# Shaping a nanobody interface with a DUF433 protein

The target is a DUF433 domain-containing protein from the nematode Panagrellus redivivus; the sequence used may represent just one domain.

Target sequence: MSVIYQNAEDERRSRSVVFKNIRELDSDDAEERHLEDYTTVMDIIRWLGITDDIDVSAVKRTPNRAYIMVTLLSLASKDLLLDRKGWLRTEPRLQDVYIEQARSLAVVENLRRRNDRRR

Starting nanobody (VHH): EVQLVESGGGLVQAGDSLRLSCTASGRTDEIRYTAWFRQAPGKEREFVSVIKLSTGSTDYADSVRGRFSISADSAKNTVYLQMNSLKPEDTAVYYCAVNVFSLLRNTRSESSYDHWGQGTQVTVSS

Co-folded model of the target and the binder:
Amino acid sequence: MSVIYQNAEDERRSRSVVFKNIRELDSDDAEERHLEDYTTVMDIIRWLGITDDIDVSAVKRTPNRAYIMVTLLSLASKDLLLDRKGWLRTEPRLQDVYIEQARSLAVVENLRRRNDRRR
Amino acid sequence: EVQLVESGGGLVQAGDSLRLSCTASGRTDEIRYTAWFRQAPGKEREFVSVIKLSTGSTDYADSVRGRFSISADSAKNTVYLQMNSLKPEDTAVYYCAVNVFSLLRNTRSESSYDHWGQGTQVTVSS
Repeated sequence: MSVIYQNAEDERRSRSVVFKNIRELDSDDAEERHLEDYTTVMDIIRWLGITDDIDVSAVKRTPNRAYIMVTLLSLASKDLLLDRKGWLRTEPRLQDVYIEQARSLAVVENLRRRNDRRR
Repeated sequence: EVQLVESGGGLVQAGDSLRLSCTASGRTDEIRYTAWFRQAPGKEREFVSVIKLSTGSTDYADSVRGRFSISADSAKNTVYLQMNSLKPEDTAVYYCAVNVFSLLRNTRSESSYDHWGQGTQVTVSS
């Protein structure tokens, strides 16, 4: 039984993780900032020992600039990356970096509605 | 793997100049920062200088600022330390070291570097 997604963005989010606590490069050049984010993500994947086992299709910092969304080509790639994320705690230079699966748009919208009703 | 070989050390007189070289081989495309450290007899190893290879940005220990200059030649996979106005206090074994993460918390700390050379002796006589 295949999973049916409501739209292409939810499908992409289902294959995505977010990297947290990676400081954005202080540069006016958007291409330079993007390259630094990409390089950092790929360095972490290499340190986790899985460069050849997963395929990254996109790396994009979120609009609020707080997280880097990393989209994998497959759910298997995402699952392997999430399985290895605990290793980050063993490296002092990476111990503050977190990897979490991306939330669906429906979950994001529900959280926004909950926050709005606090008035 | 990354391998590092330092060269250019020797015996010189105070006021002289020397240029040290750190040549990398292996998976050199992984190198993000290259630094020099030094260790004088009976002392702890101390930071000298660092260069971020992607931007050319540099930093120096206060004791060498203005006298030493770090530079890179990417075509040769080599980082240089130009040491001018040498003093007897600069006498030490000089080590190069590299980091392979662009996410680096403290460029002056030994613990931030993944691979180290064997060192080259610099001796400055008065």

Numbering is sequential along each chain, with no antibody scheme applied. The site is mostly helical. One stretch of the target presents acidic E36 and D43, polar T39, basic R46 and aromatic W47, while another supplies R93 and L94. The nanobody meets it with all three binding loops, CDR1, CDR2 and CDR3.

Binding was never measured: all structures and outcomes here are computational predictions. Each variant is compared with its parent, the best design up to that point.

## The CDR3 margin and CDR2

L104->P, in CDR3, is predicted to impair binding severely. The leucine only grazes target R93, yet the proline variant cannot be placed reliably on the target. So slight a contact does not explain the loss; proline, which restricts the backbone and lacks an amide hydrogen, may distort the loop.

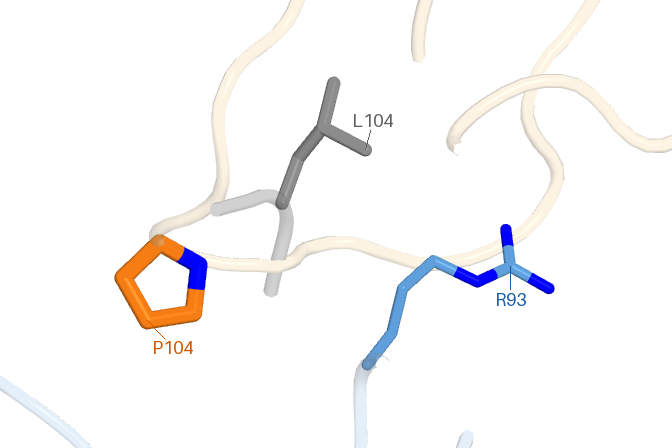
L104->P is overlaid on the parent's pose near target R93, with the old side chain gray, the new one orange and the target residue blue. These views use one predicted model apiece and draw its polar contacts as dashes; the text counts only contacts that most of the models share.

With K52->N in CDR2, predicted binding is sharply reduced. The lysine forms a salt bridge with target E36, whereas the variant has no well-defined binding mode. Asparagine is neutral and shorter, and probably cannot replace that charge pair.

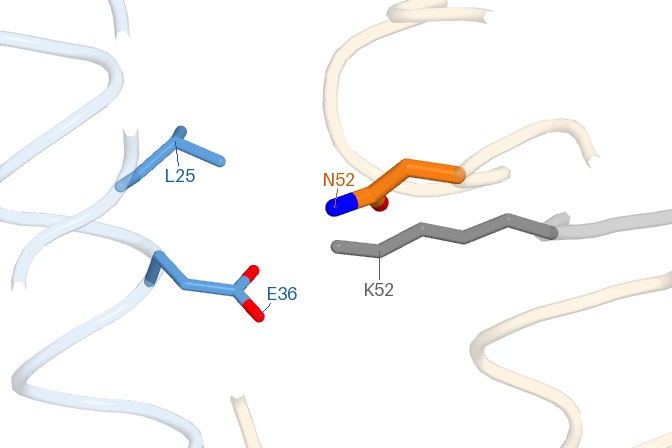
K52->N is shown with target L25 and E36.

Y113->W, in CDR3, leaves predicted binding essentially unchanged. The tyrosine has no consistent target contact, and the larger tryptophan merely brushes target R93, apparently adding little. The starting design remains the parent.

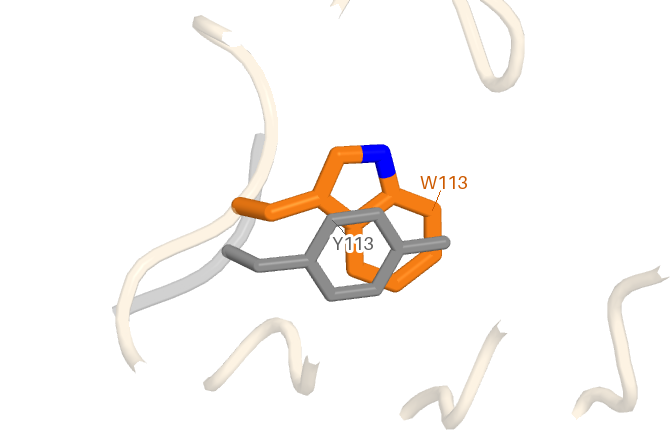
Y113->W is shown with no target residue near enough to draw.

## Loops facing target D43, R46 and R93

R32->K/R105->Y, spanning CDR1 and CDR3, underperforms badly in silico. In the parent, R32 rests against target T39 and forms a salt bridge with D43, despite the like charge of target R46 nearby. Binder R105 only skims target N21, R93, D96 and V97. The variant has no dependable placement. Losing the forked guanidinium of R32 is a plausible cause, but the two replacements cannot be separated.

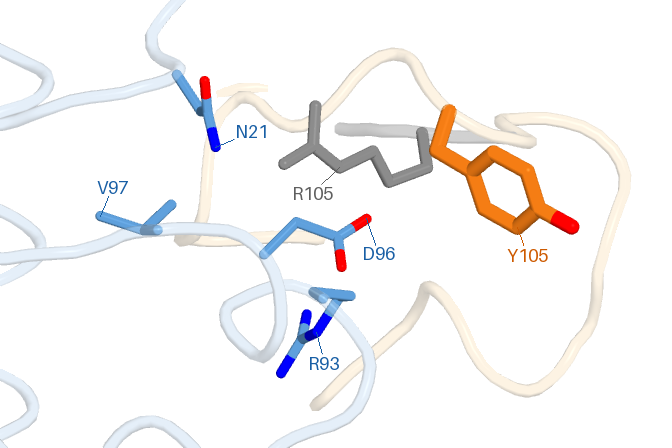
R105->Y is overlaid on the parent's pose beside target N21, R93, D96 and V97.

E30->P/S112->Y, also in CDR1 and CDR3, greatly reduces predicted binding. Binder E30 lies against target R46 in a salt bridge, and S112 makes a backbone hydrogen bond with target R93. With both replaced, the complex becomes uncertain. Proline removes a charge and stiffens the loop, while tyrosine adds bulk; either could be responsible.

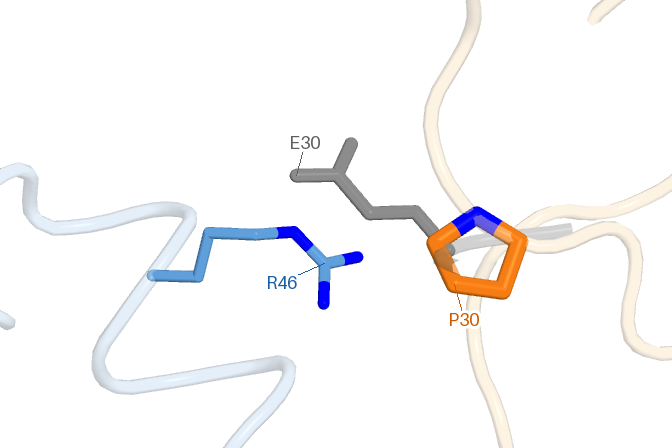
E30->P is shown with target R46.

The single replacement E30->L also underperforms in silico, though less severely. Leucine could offer nonpolar contact to the stem of target R46 but cannot pair with its charge, and no clear binding mode emerges. This suggests that the glutamate's salt bridge is useful.

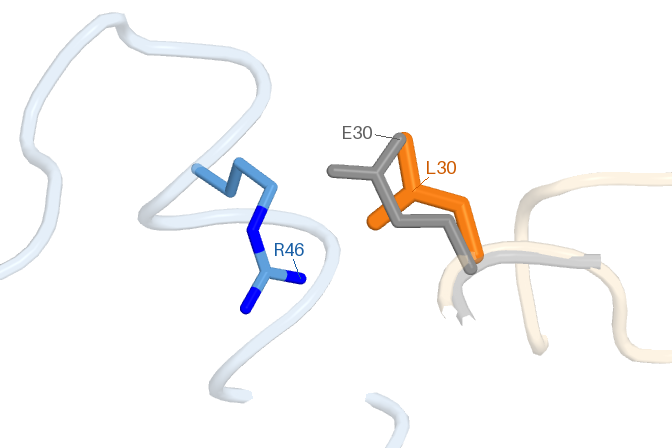
E30->L is shown beside target R46.

The CDR3 pair F101->L/D114->S is predicted to weaken binding greatly. Binder F101 spans both parts of the site, touching target D43, W47, R93 and L94, while D114 forms a salt bridge with R93. The variant, whose placement is unresolved, gives up an aromatic ring and a negative charge together, so neither loss can be blamed alone.

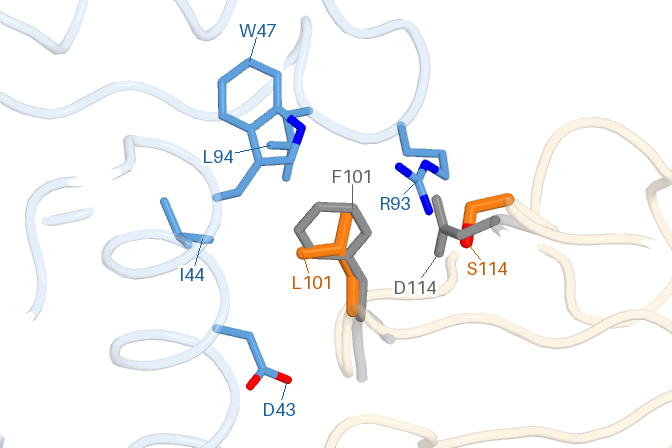
F101->L/D114->S is shown among target D43, I44, W47, R93 and L94.

Predicted binding falls steeply with R32->Q in CDR1. Glutamine can donate hydrogen bonds, but it cannot reproduce the arginine's salt bridge to target D43, and no reliable complex is obtained. Any relief of repulsion from target R46 seems too small to compensate.

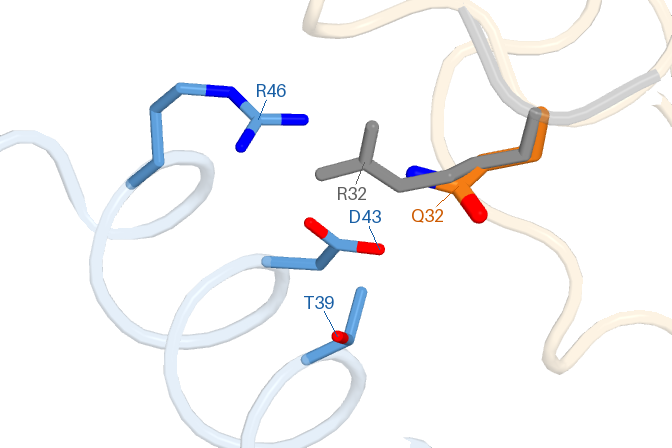
R32->Q is overlaid on the parent's pose with target T39, D43 and R46.

R32->N likewise underperforms by a wide margin in silico, again without a settled orientation. Asparagine has even less reach toward target T39 and D43. Together, the two amides suggest that this position needs arginine's charge, its length or both.

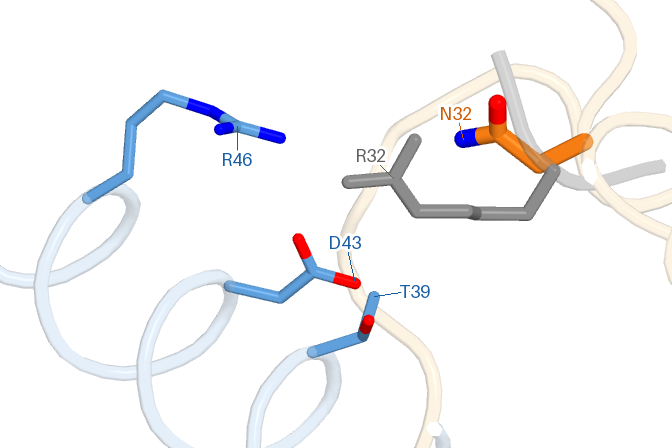
R32->N is shown with target T39, D43 and R46.

## Along the helix from target E36 to D43

S102->K, in CDR3, is predicted to impair binding heavily. Serine hydrogen-bonds to target D43 through both backbone and side chain. Lysine might seem a natural partner for that acid, but the variant cannot be positioned with confidence. Where the backbone approaches the helix so closely, a long side chain probably lacks room.

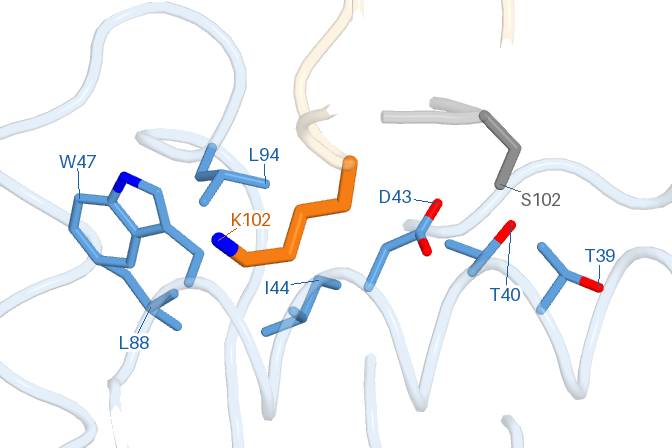
S102->K is overlaid on the parent's pose among target residues including T39, T40, D43, I44 and W47.

K52->R, in CDR2, reduces predicted binding, though less than asparagine does. Arginine keeps the positive charge that lysine offers target E36, yet the binding mode is uncertain. Charge alone appears insufficient, and lysine's compact tip may fit better.

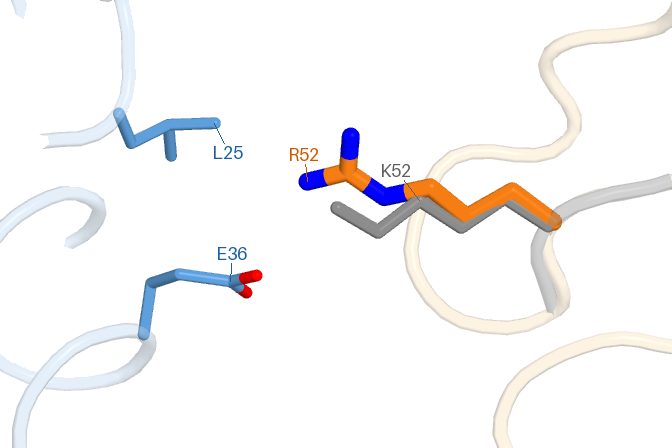
K52->R is overlaid on the parent's pose near target L25 and E36.

S102->R strongly underperforms the parent in silico. Serine's close hydrogen bonding with target D43 gives way to an ill-defined complex. As with lysine here, the likely difficulty is fitting a long cation into a tight space. None of the replacements so far is carried forward.

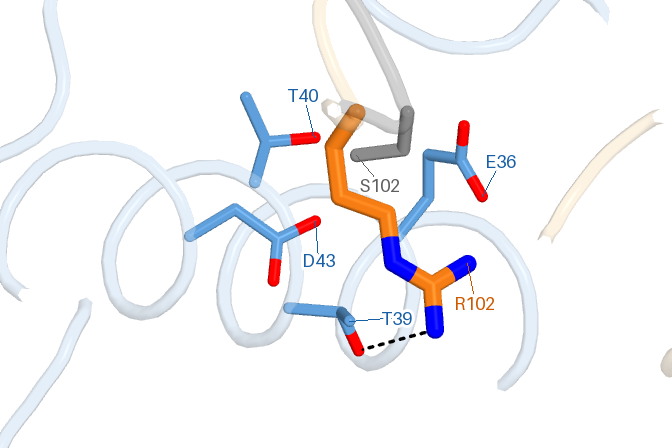
S102->R is shown with target E36, T39, T40 and D43.

## CDR3 around target R93

N99->S, in CDR3, is predicted to improve binding. Asparagine makes only glancing contact with target R93, whereas serine hydrogen-bonds to it, perhaps because the shorter side chain places its oxygen more suitably. Elsewhere, binder L104 settles against R93, and S102 loses its side-chain hydrogen bond to target D43. This variant becomes the parent.

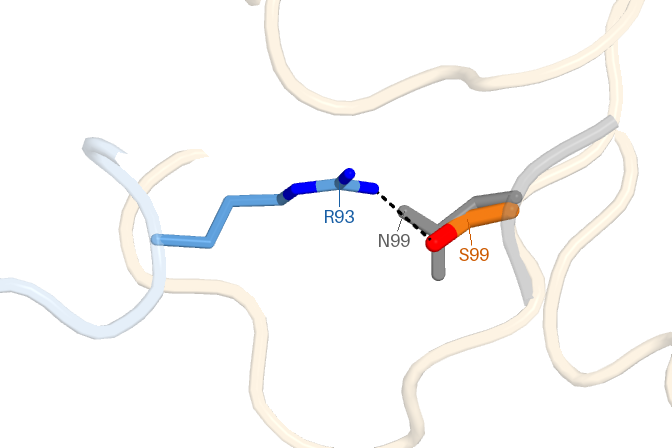
N99->S is shown with target R93.

With the adjacent replacements V100->N/F101->Y, predicted binding is greatly reduced. Binder V100 makes a backbone hydrogen bond to target R46, and F101 lies against the patch around target W47 and L94. The variant has no trustworthy placement. Both replacements add polar groups that may be costly to bury, but their separate effects are unknown, and neither is kept.

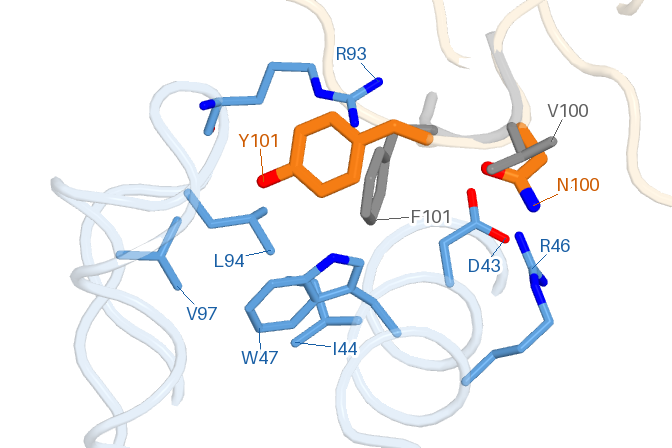
V100->N/F101->Y is overlaid on the parent's pose among target residues including D43, R46, W47, R93 and L94.

S112->D, in CDR3, outperforms the parent in silico. Aspartate retains the backbone hydrogen bond to target R93 and now also nestles against that residue. A negative charge plausibly suits the arginine's surroundings, although no new salt bridge is modelled. Binder S54 gains a hydrogen bond to target E36, and binder L103 and R105 meet target I22 and P92, respectively, while L104 loses its packing against R93. The new parent carries S99 and D112.

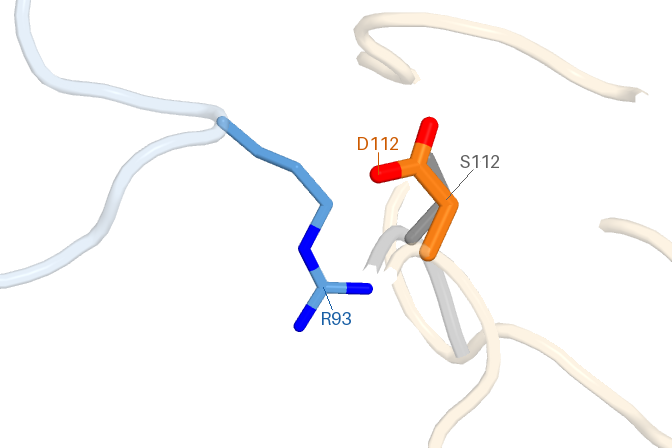
S112->D is shown with target R93.

## CDR2 and CDR3 across the site

Predicted binding is improved by S54->Q/S102->A, in CDR2 and CDR3. Where S54 hydrogen-bonds only to target E36, the longer glutamine bonds to both E36 and T39 and leans on L35. Alanine at binder position 102 stays small and keeps the backbone hydrogen bond to target D43; the serine's side-chain bond is already absent in the parent. Contacts of binder T55 with target L25 and binder L103 with target I22 are lost. Glutamine's reach may explain the gain, but neither replacement is tested alone. Both are carried forward.

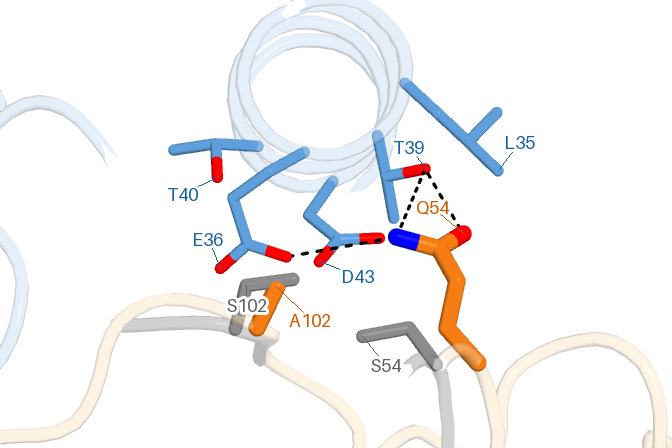
S54->Q/S102->A is shown with target L35, E36, T39, T40 and D43.

F101->I/R105->D, in CDR3, is predicted to impair binding severely. Isoleucine keeps the phenylalanine's contacts with target W47, E91, R93 and L94 but no longer reaches D43. Binder R105 rests on target P92 and R93, whereas aspartate finds no lasting partner.

The whole nanobody shifts. Its Q54 leaves target L35 to lie against T39 and hydrogen-bond to D43, while its T55 takes up L35. In CDR1, E30 loses its salt bridge to target R46, and R32 loses contact with target T39. Either replacement could drive this rearrangement, and the parent is retained.

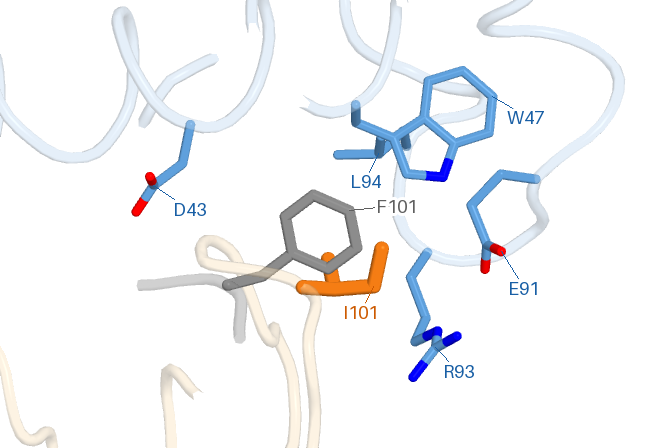
F101->I is shown with target D43, W47, E91, R93 and L94.

## The assembled interface

The best design carries S54->Q/N99->S/S102->A/S112->D. It far outperforms the starting nanobody in silico, and its interface is predicted with confidence.

Final sequence: EVQLVESGGGLVQAGDSLRLSCTASGRTDEIRYTAWFRQAPGKEREFVSVIKLQTGSTDYADSVRGRFSISADSAKNTVYLQMNSLKPEDTAVYYCAVSVFALLRNTRSESDYDHWGQGTQVTVSS

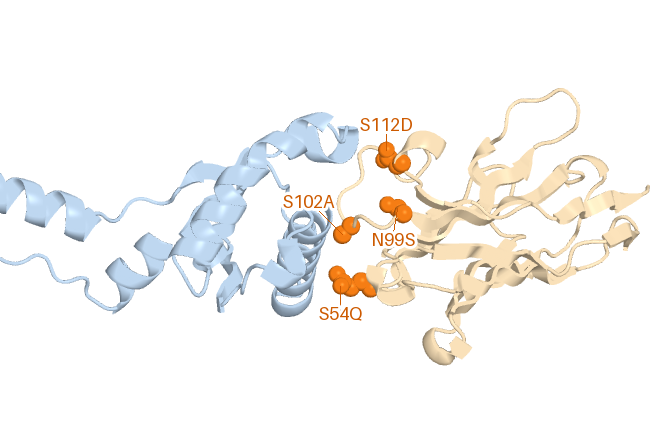
The final complex is shown with the target pale blue, the binder pale orange and the side chains that differ from the start as orange spheres.

The predictions favor a binder that answers each main charge on the site: E30 for target R46, R32 for target D43, K52 for target E36 and D114 for target R93. Single replacements support the first three. Between the two parts of the site they favor phenylalanine at binder position 101, although it, like D114, is only ever changed alongside another residue.

Around target R93, the preferred binder residues are a small hydrogen-bonding serine at 99 and an aspartate at 112, with R105 lying alongside. Along the helix, a longer polar glutamine at 54 is favored together with a small alanine at 102, and binder positions 100 and 102 supply backbone hydrogen bonds.

The predictions argue against neutralizing binder positions 30, 32 or 52, exchanging K52 for arginine, placing long basic side chains at 102 or introducing proline at 104. Extra aromatic bulk at 113 brings no expected benefit. On this surface, a complementary charge appears to help only when the side chain carrying it also fits.